# Recognition of the HicA toxin by an antibody Fv

The target is HicA from Corynebacterium, the toxin of a toxin-antitoxin pair.

Target sequence: MTRGFPTCSYKKIERIVRKYAGDPLRCNGSHCTYESPLNGKRFTLPKRAKDFKTHTVRKILVKDLGLSVEQAIQEVS

Starting Fv: VH: QVQLVQSGAEVKKPGASVKVSCKASGYTYDDYTVNWMRQAPGQGLEWMGWIDSDNLETTYADKFQGRVTFTLDTSISTAYMELSRLRSDDTAVYYCAREEDDTEDDELTEIWGQGTLVTVSS VL: DVVMTQSPLSLPVTLGQPASISCRSSQSLSNEYFPAVVHWYLQKPGQSPQLLIYEVPYRASGVPDRFSGSGSGTDFTLKISRVEAEDVGVYYCMQESVTPNTFGQGTKLEIK

Structure prediction before any mutation:
């Protein structure tokens, strides 16, 4: 099923990522690395002032973090 | 720079199958989606479906369900589309398109192969 | 399936003038939870299609800023602020909100 996602701020994405993955393994400047217990993946979240575009919100929450599309939409709504 | 190179043109008889390859070269991401489209001579574009590199899940447009199979060999960055039970109205140029997300730059890229002409004639 | 209807189908334009292409879907592509997912492509003569606008309104990398996309619900528009010779070709909208993905029938842009 293909669905669009809303744009989302770094702060809100970070809050969601921390909710499921906890504290980052490490941070190097504006880049923090997380490991998701949902799928075992490691991924880096870049801090930024500009909101993430819809495709990046989906990639982070669904592909990297491992939420279902429905869970991810509920978190950002 | 990423490029997609598709296999060469094919001439087939009705009832046969065809398998088109789509090889990516250059830098590639771990997570991508390969879409397949076709374009009959002188006509518009038609979406056939896609395959996800992460979990290898496929989605097929209903009209191709049961006749088309997408596969992906991530070790050689090559996607395949196989269409069976060919008929004359399957004559078209078949395209692969690879979509990659770049979280760092917040960019989505989509590169198309050069197309593969498949001609089905008796 | 969602039908994407483009208007006009043939668009002769004088160099340097603006152009506008409309795409209308047979059902709303957005709701209170999900924004519409619509893309625009250009197929230049003898070439593969290339992405211009993805997930309206975002411009693909390398696409000149004279191209812009807008719209929601059922109505989507691609605008070219100043047409150049290299803009000749067939323009397609494509929706990805409702499976299967569907293209509009195409708009052929020509320099008159």

The site spans the target's N-terminal loop, strand residues including His31, Lys41 and Pro46, a loop bearing Arg48 and Lys53, and a helical surface around His55, Lys59 and Lys63. Binder residues are labelled heavy or light and numbered sequentially along each chain. Every structure and outcome here is computed by a predictive model, and none comes from an experiment. Each mutant is compared with its parent, the best design up to that point.

## 1. Heavy p.Thr103Trp and p.Glu104Leu

This mutant is far less likely to bind, by the model. In the parent's CDR-H3, heavy Thr103 rests against target Pro46, Thr56 and Ile60, while heavy Glu104 hydrogen-bonds to target His31. Tryptophan may be too bulky and leucine cannot keep that bond, but no reliable complex emerges and the two effects cannot be separated.

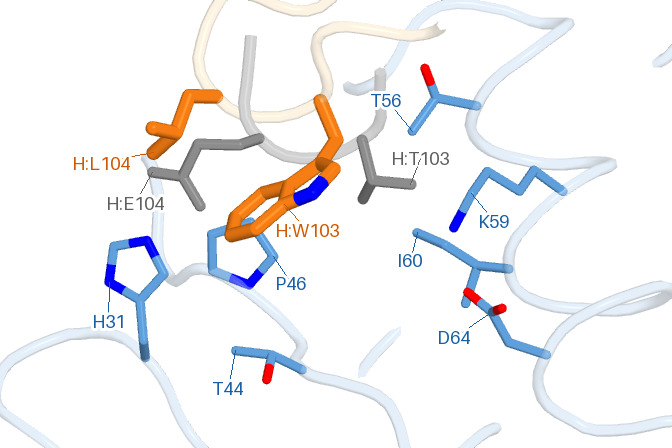
Heavy p.Thr103Trp and p.Glu104Leu near target His31, Pro46 and Ile60, with old side chains gray, new ones orange and target residues blue. Here and below, any dashes link polar atoms that lie close in one sampled model; the text counts only contacts that most of the models share.

## 2. Heavy p.Asp106Lys and light p.Tyr54Trp

The model makes binding far less likely and cannot place the Fv with confidence. Heavy Asp106 forms a salt bridge with target Arg48 in the parent, and light Tyr54 hydrogen-bonds to target Lys53. Either the reversed charge or the replacement of a phenol by a larger indole could be responsible.

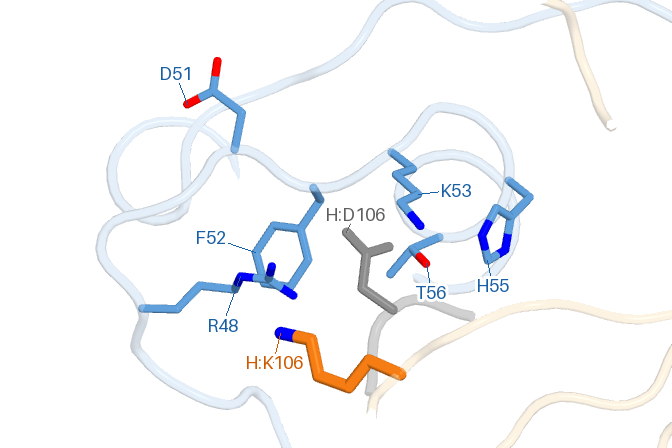
Heavy p.Asp106Lys, superposed on the parent's pose, beside target Arg48 and Lys53.

## 3. Heavy p.Thr103Val

By the model, this mutant is far more likely to bind, and it becomes the parent. Valine swaps threonine's hydroxyl for a methyl group. It stays against target Pro46, Thr56 and Ile60, and trades a hydrogen bond to target Lys59 for packing. Heavy Asp31 gains a salt bridge to that lysine, and light Phe34 meets target Phe5. The patch around heavy 103 appears to prefer a compact nonpolar group, leaving the lysine's charge to a nearby carboxylate.

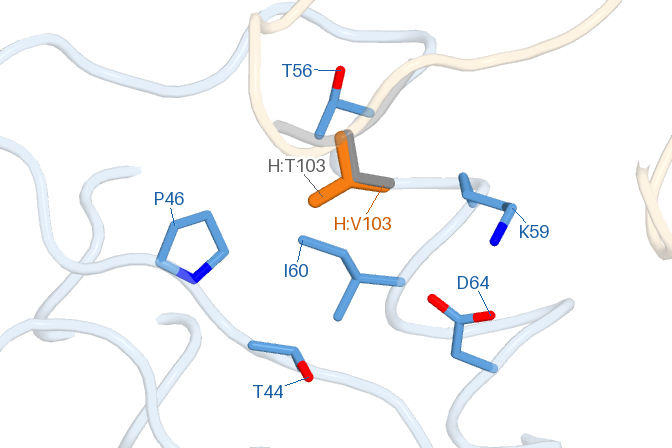
Heavy p.Thr103Val among target Pro46, Thr56, Lys59 and Ile60.

## 4. Light p.Pro35Asn

Binding becomes more likely in the model, and the mutation is carried forward. The CDR-L1 proline touches target Thr54, whereas asparagine lies against target Gly4 and forms a hydrogen bond between the two backbones. Proline lacks an amide hydrogen and restricts the chain, so its removal may be what permits this pairing. Light Phe34 shifts from target Phe5 and Pro6 to Arg3, and light Val37 reaches target Thr2.

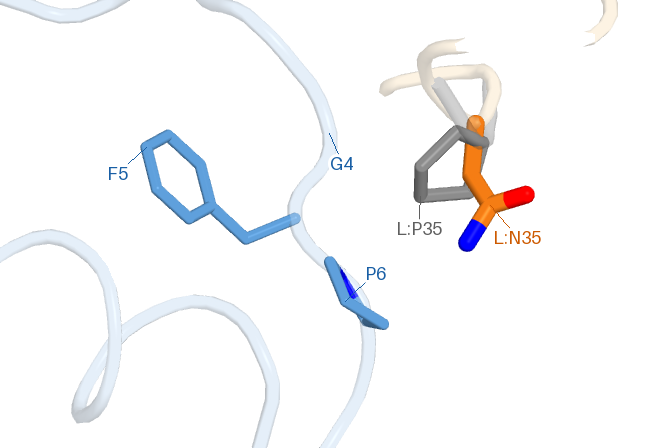
Light p.Pro35Asn beside target Gly4, Phe5 and Pro6, with the old binder superposed on the new pose.

## 5. Heavy p.Asp54Asn and light p.Asn35Tyr

Together these leave the Fv less likely to bind, by the model. Light Tyr35 keeps the backbone bond to target Gly4 and spreads onto Phe5 and Pro6. Neutral heavy Asn54, however, gives up the salt bridge to target Lys41, and heavy Asp52 loses its bridge to target Lys63. The lost charge pairs may outweigh the added packing, though neither mutation is isolated.

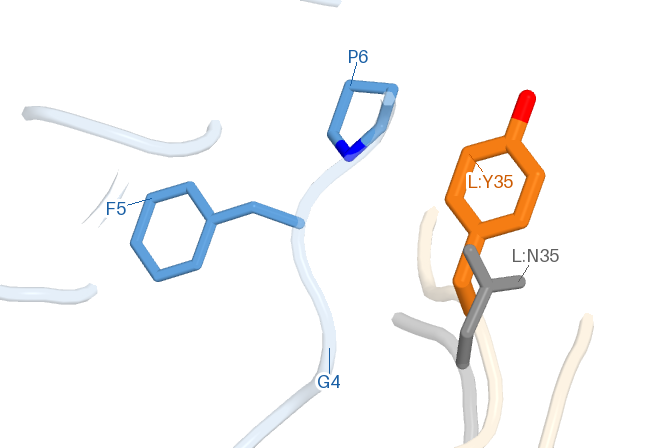
Light p.Asn35Tyr beside target Gly4, Phe5 and Pro6.

## 6. Heavy p.Asp106Lys

Alone, this mutation makes predicted binding far less likely. The parent's aspartate pairs with target Arg48, touches Phe52, and hydrogen-bonds to Thr56 and the Lys53 backbone. With lysine, no dependable complex is found, plausibly because a positive charge is repelled between target Arg48 and Lys53. This change could by itself account for mutant 2.

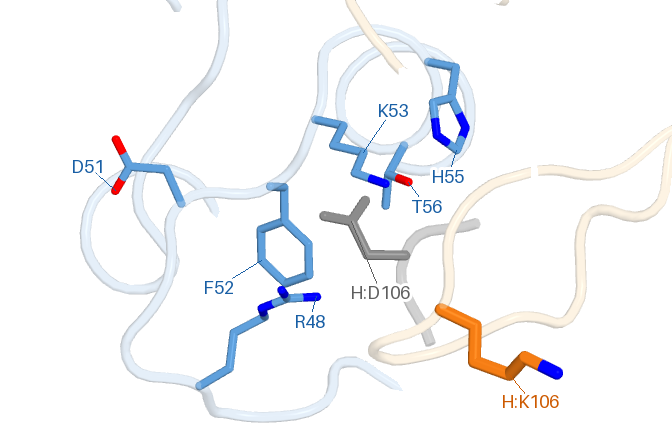
Heavy p.Asp106Lys, superposed on the parent's pose, among target Arg48, Phe52, Lys53 and Thr56.

## 7. Heavy p.Asp54Gln

The model finds this mutant about as likely to bind as the parent, which is retained. Glutamine only grazes target Lys41, where aspartate forms a salt bridge, and heavy Asp31 loses its packing against target Lys59. The Lys41 bridge therefore seems dispensable.

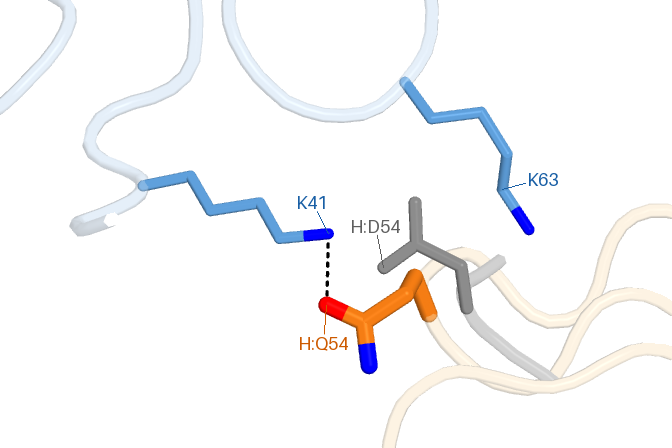
Heavy p.Asp54Gln near target Lys41 and Lys63.

## 8. Heavy p.Asp101Glu and p.Val103Lys

This pair is far less likely to bind, by the model, and yields no trustworthy pose. In the parent, heavy Asp101 hydrogen-bonds to target His55, and heavy Val103 sits against target Pro46 and Ile60. Lysine would bring charge into that nonpolar patch, beside target Lys59, although the longer glutamate may also contribute.

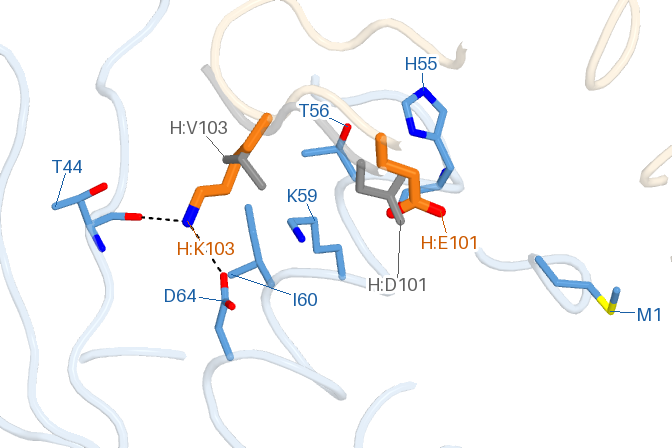
Heavy p.Asp101Glu and p.Val103Lys near target His55, Lys59 and Ile60.

## 9. Heavy p.Leu108Val and light p.Phe34Val

Modelled binding is far less likely with these smaller side chains. Heavy Val108 still touches target His55, but light Val34 contacts target Gly4 and Ile73 in place of Arg3. Light Asn35 and Val37 also lose their packing on the target's N-terminal loop. A disturbed CDR-L1 is a plausible cause, without excluding the heavy mutation.

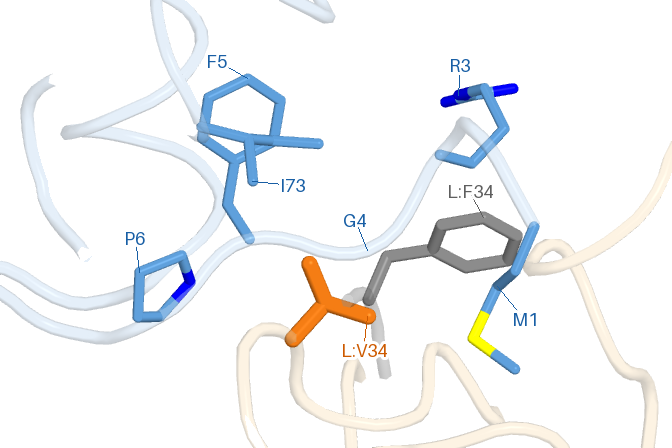
Light p.Phe34Val near target Arg3, Gly4 and Ile73.

## 10. Light p.Thr99Leu

By the model, leucine here makes the Fv far less likely to bind. The CDR-L3 threonine hydrogen-bonds to the backbone of target Met1, while leucine, lacking a hydroxyl, finds no lasting partner. Light Asn35 and Val37 also release target Gly4 and Thr2, suggesting that the threonine helps hold the whole N-terminal segment in place.

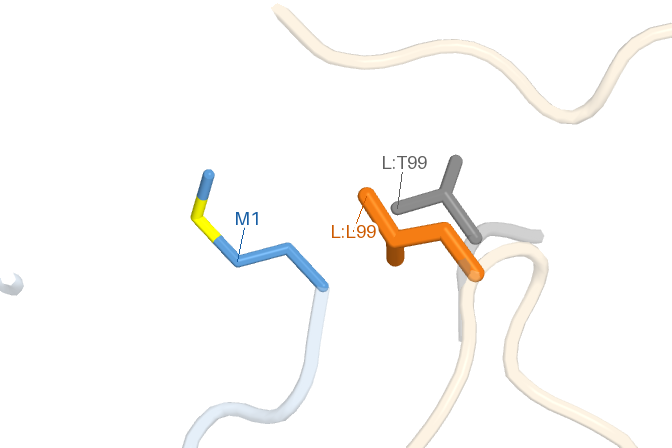
Light p.Thr99Leu beside target Met1.

## 11. Heavy p.Leu108Gln

The predicted likelihood of binding is essentially unchanged, and the parent stays. Glutamine leans on target His55 as leucine does, so this contact seems to tolerate a polar end group.

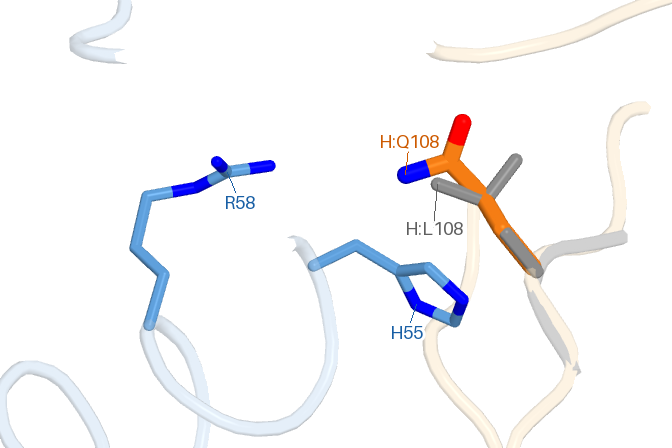
Heavy p.Leu108Gln near target His55 and Arg58.

## 12. Light p.Glu55Asp

The shorter acid is less likely to bind, by the model. Glutamate hydrogen-bonds to target Thr54, lies against His55 and forms a salt bridge with Arg58. Aspartate keeps only the Thr54 bond, and light Val37 and Glu96 lose interactions with target Thr2. Since the charge is conserved, reach is probably what matters.

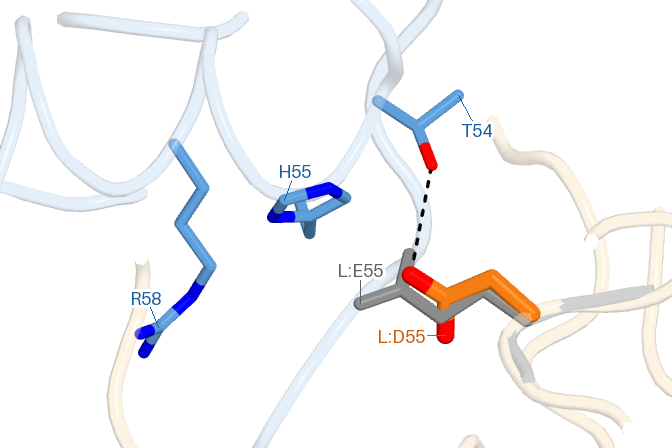
Light p.Glu55Asp beside target Thr54, His55 and Arg58.

## 13. Heavy p.Glu107Asp and light p.Phe34Val

The model rates this mutant far less likely to bind. Shortening heavy Glu107 removes its salt bridge with target Lys53. Light Val34 again leaves target Arg3, and light Asn35 loses its backbone bond to target Gly4. The resemblance to mutant 9 casts suspicion on light p.Phe34Val, but both cases include a second mutation.

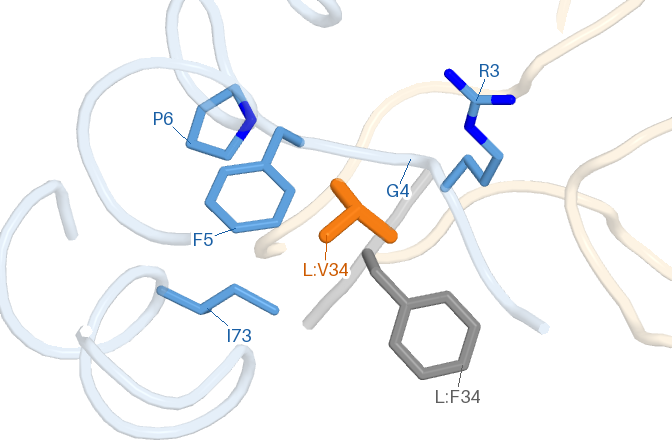
Light p.Phe34Val among target Arg3, Gly4, Phe5 and Ile73.

## 14. Heavy p.Asp101Trp and light p.Glu96His

Binding is far less likely in the model. Heavy Trp101 lies against target Lys59 and Lys63 but lacks aspartate's hydrogen bond to His55. Light His96 bonds to target Arg3 where glutamate holds Thr2, and light Thr99 lets go of target Met1. Each mutation removes an acid facing a basic surface, and the new contacts apparently do not compensate.

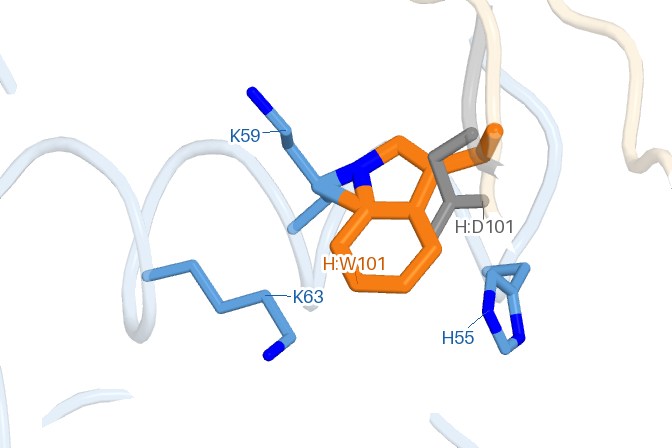
Heavy p.Asp101Trp near target His55, Lys59 and Lys63.

## 15. Heavy p.Asp30Thr and p.Val103Thr

This combination is less likely to bind, by the model. Heavy position 30 has no persistent target contact in either form. The restored heavy Thr103 again hydrogen-bonds to target Lys59, and heavy Asp31 loses its salt bridge to that lysine. This mirrors mutant 3, although the change at heavy 30 may share the cost.

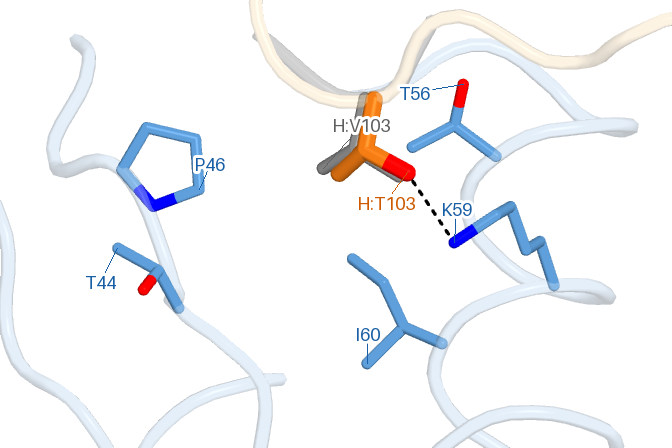
Heavy p.Val103Thr among target Pro46, Thr56, Lys59 and Ile60.

## 16. Heavy p.Asp54Gln and p.Leu108Gln

With both glutamines, the Fv is more likely to bind by the model, and it becomes the parent. Heavy Gln54 replaces the salt bridge to target Lys41 with a hydrogen bond, while heavy Gln108 maintains the packing on target His55. Each mutation alone makes little difference, and the contacts do not clearly explain their joint benefit.

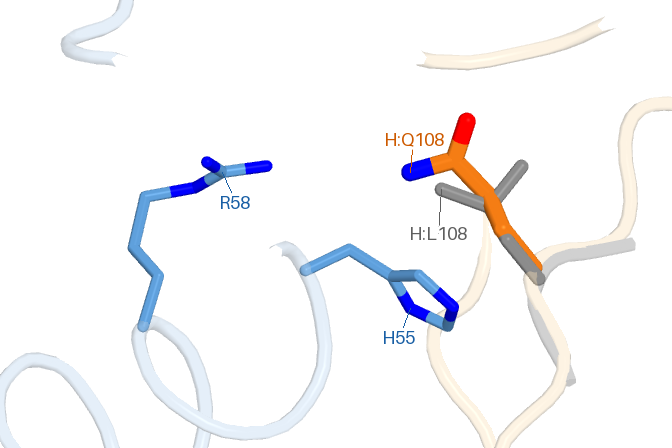
Heavy p.Leu108Gln beside target His55 and Arg58.

## 17. Heavy p.Asp30Thr

Predicted binding becomes far less likely. Neither residue steadily touches the target, yet heavy Asp31 loses a salt bridge to target Lys63, and light Asn35 and Val37 lose their N-terminal packing. Heavy Gln54 does gain a bond to the backbone of target Lys63. The cause seems indirect, perhaps altered loop shape or reduced negative charge.

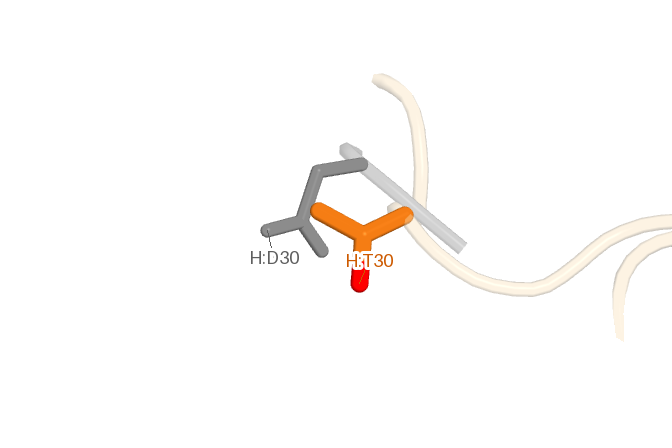
Heavy p.Asp30Thr, with no target residue near enough to draw.

## 18. Heavy p.Glu110Thr

The mutant is about as likely to bind as the parent, by the model, and is not kept. Neither side chain engages the target consistently, so this acid appears replaceable.

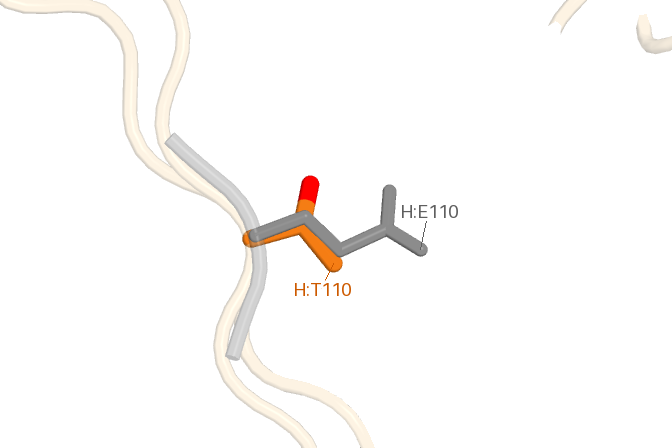
Heavy p.Glu110Thr, with no target residue within drawing range.

## The resulting design

The best design is mutant 16, which carries heavy p.Asp54Gln, p.Thr103Val and p.Leu108Gln with light p.Pro35Asn. By the model, it is far more likely to bind than the starting Fv, and its interface is confidently predicted.

Final Fv: VH: QVQLVQSGAEVKKPGASVKVSCKASGYTYDDYTVNWMRQAPGQGLEWMGWIDSQNLETTYADKFQGRVTFTLDTSISTAYMELSRLRSDDTAVYYCAREEDDVEDDEQTEIWGQGTLVTVSS VL: DVVMTQSPLSLPVTLGQPASISCRSSQSLSNEYFNAVVHWYLQKPGQSPQLLIYEVPYRASGVPDRFSGSGSGTDFTLKISRVEAEDVGVYYCMQESVTPNTFGQGTKLEIK

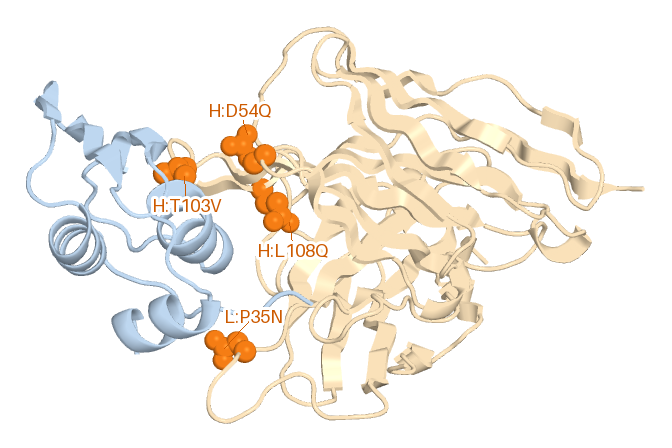
The final complex, with the target pale blue, the binder pale orange and side chains that differ from the start as orange spheres.

## What HicA wants from a binder

The predictions favor an acidic CDR-H3 around a small nonpolar contact. Valine suits heavy 103, against target Pro46 and Ile60, and aspartate suits heavy 106, between target Arg48 and Lys53. Around them, heavy Asp31 and Asp52 pair with the target's helical lysines, while light 55 needs glutamate's length to reach target Arg58. Glutamines at heavy 54 and 108 help when present together.

They also favor a light chain that holds the target's N-terminal loop through hydrogen bonds: light Asn35 to target Gly4, light Thr99 to target Met1, and light Glu96 to target Thr2. An aromatic ring at light 34 probably supports this arrangement.

The changes to avoid, by the model, are a positive charge at heavy 106, leucine at light 99, a shorter acid at light 55, and threonine in place of heavy Asp30, even though that residue makes no steady contact. Bulky or charged residues at heavy 103 and valine at light 34 also look unfavorable, although that evidence comes only from double mutants.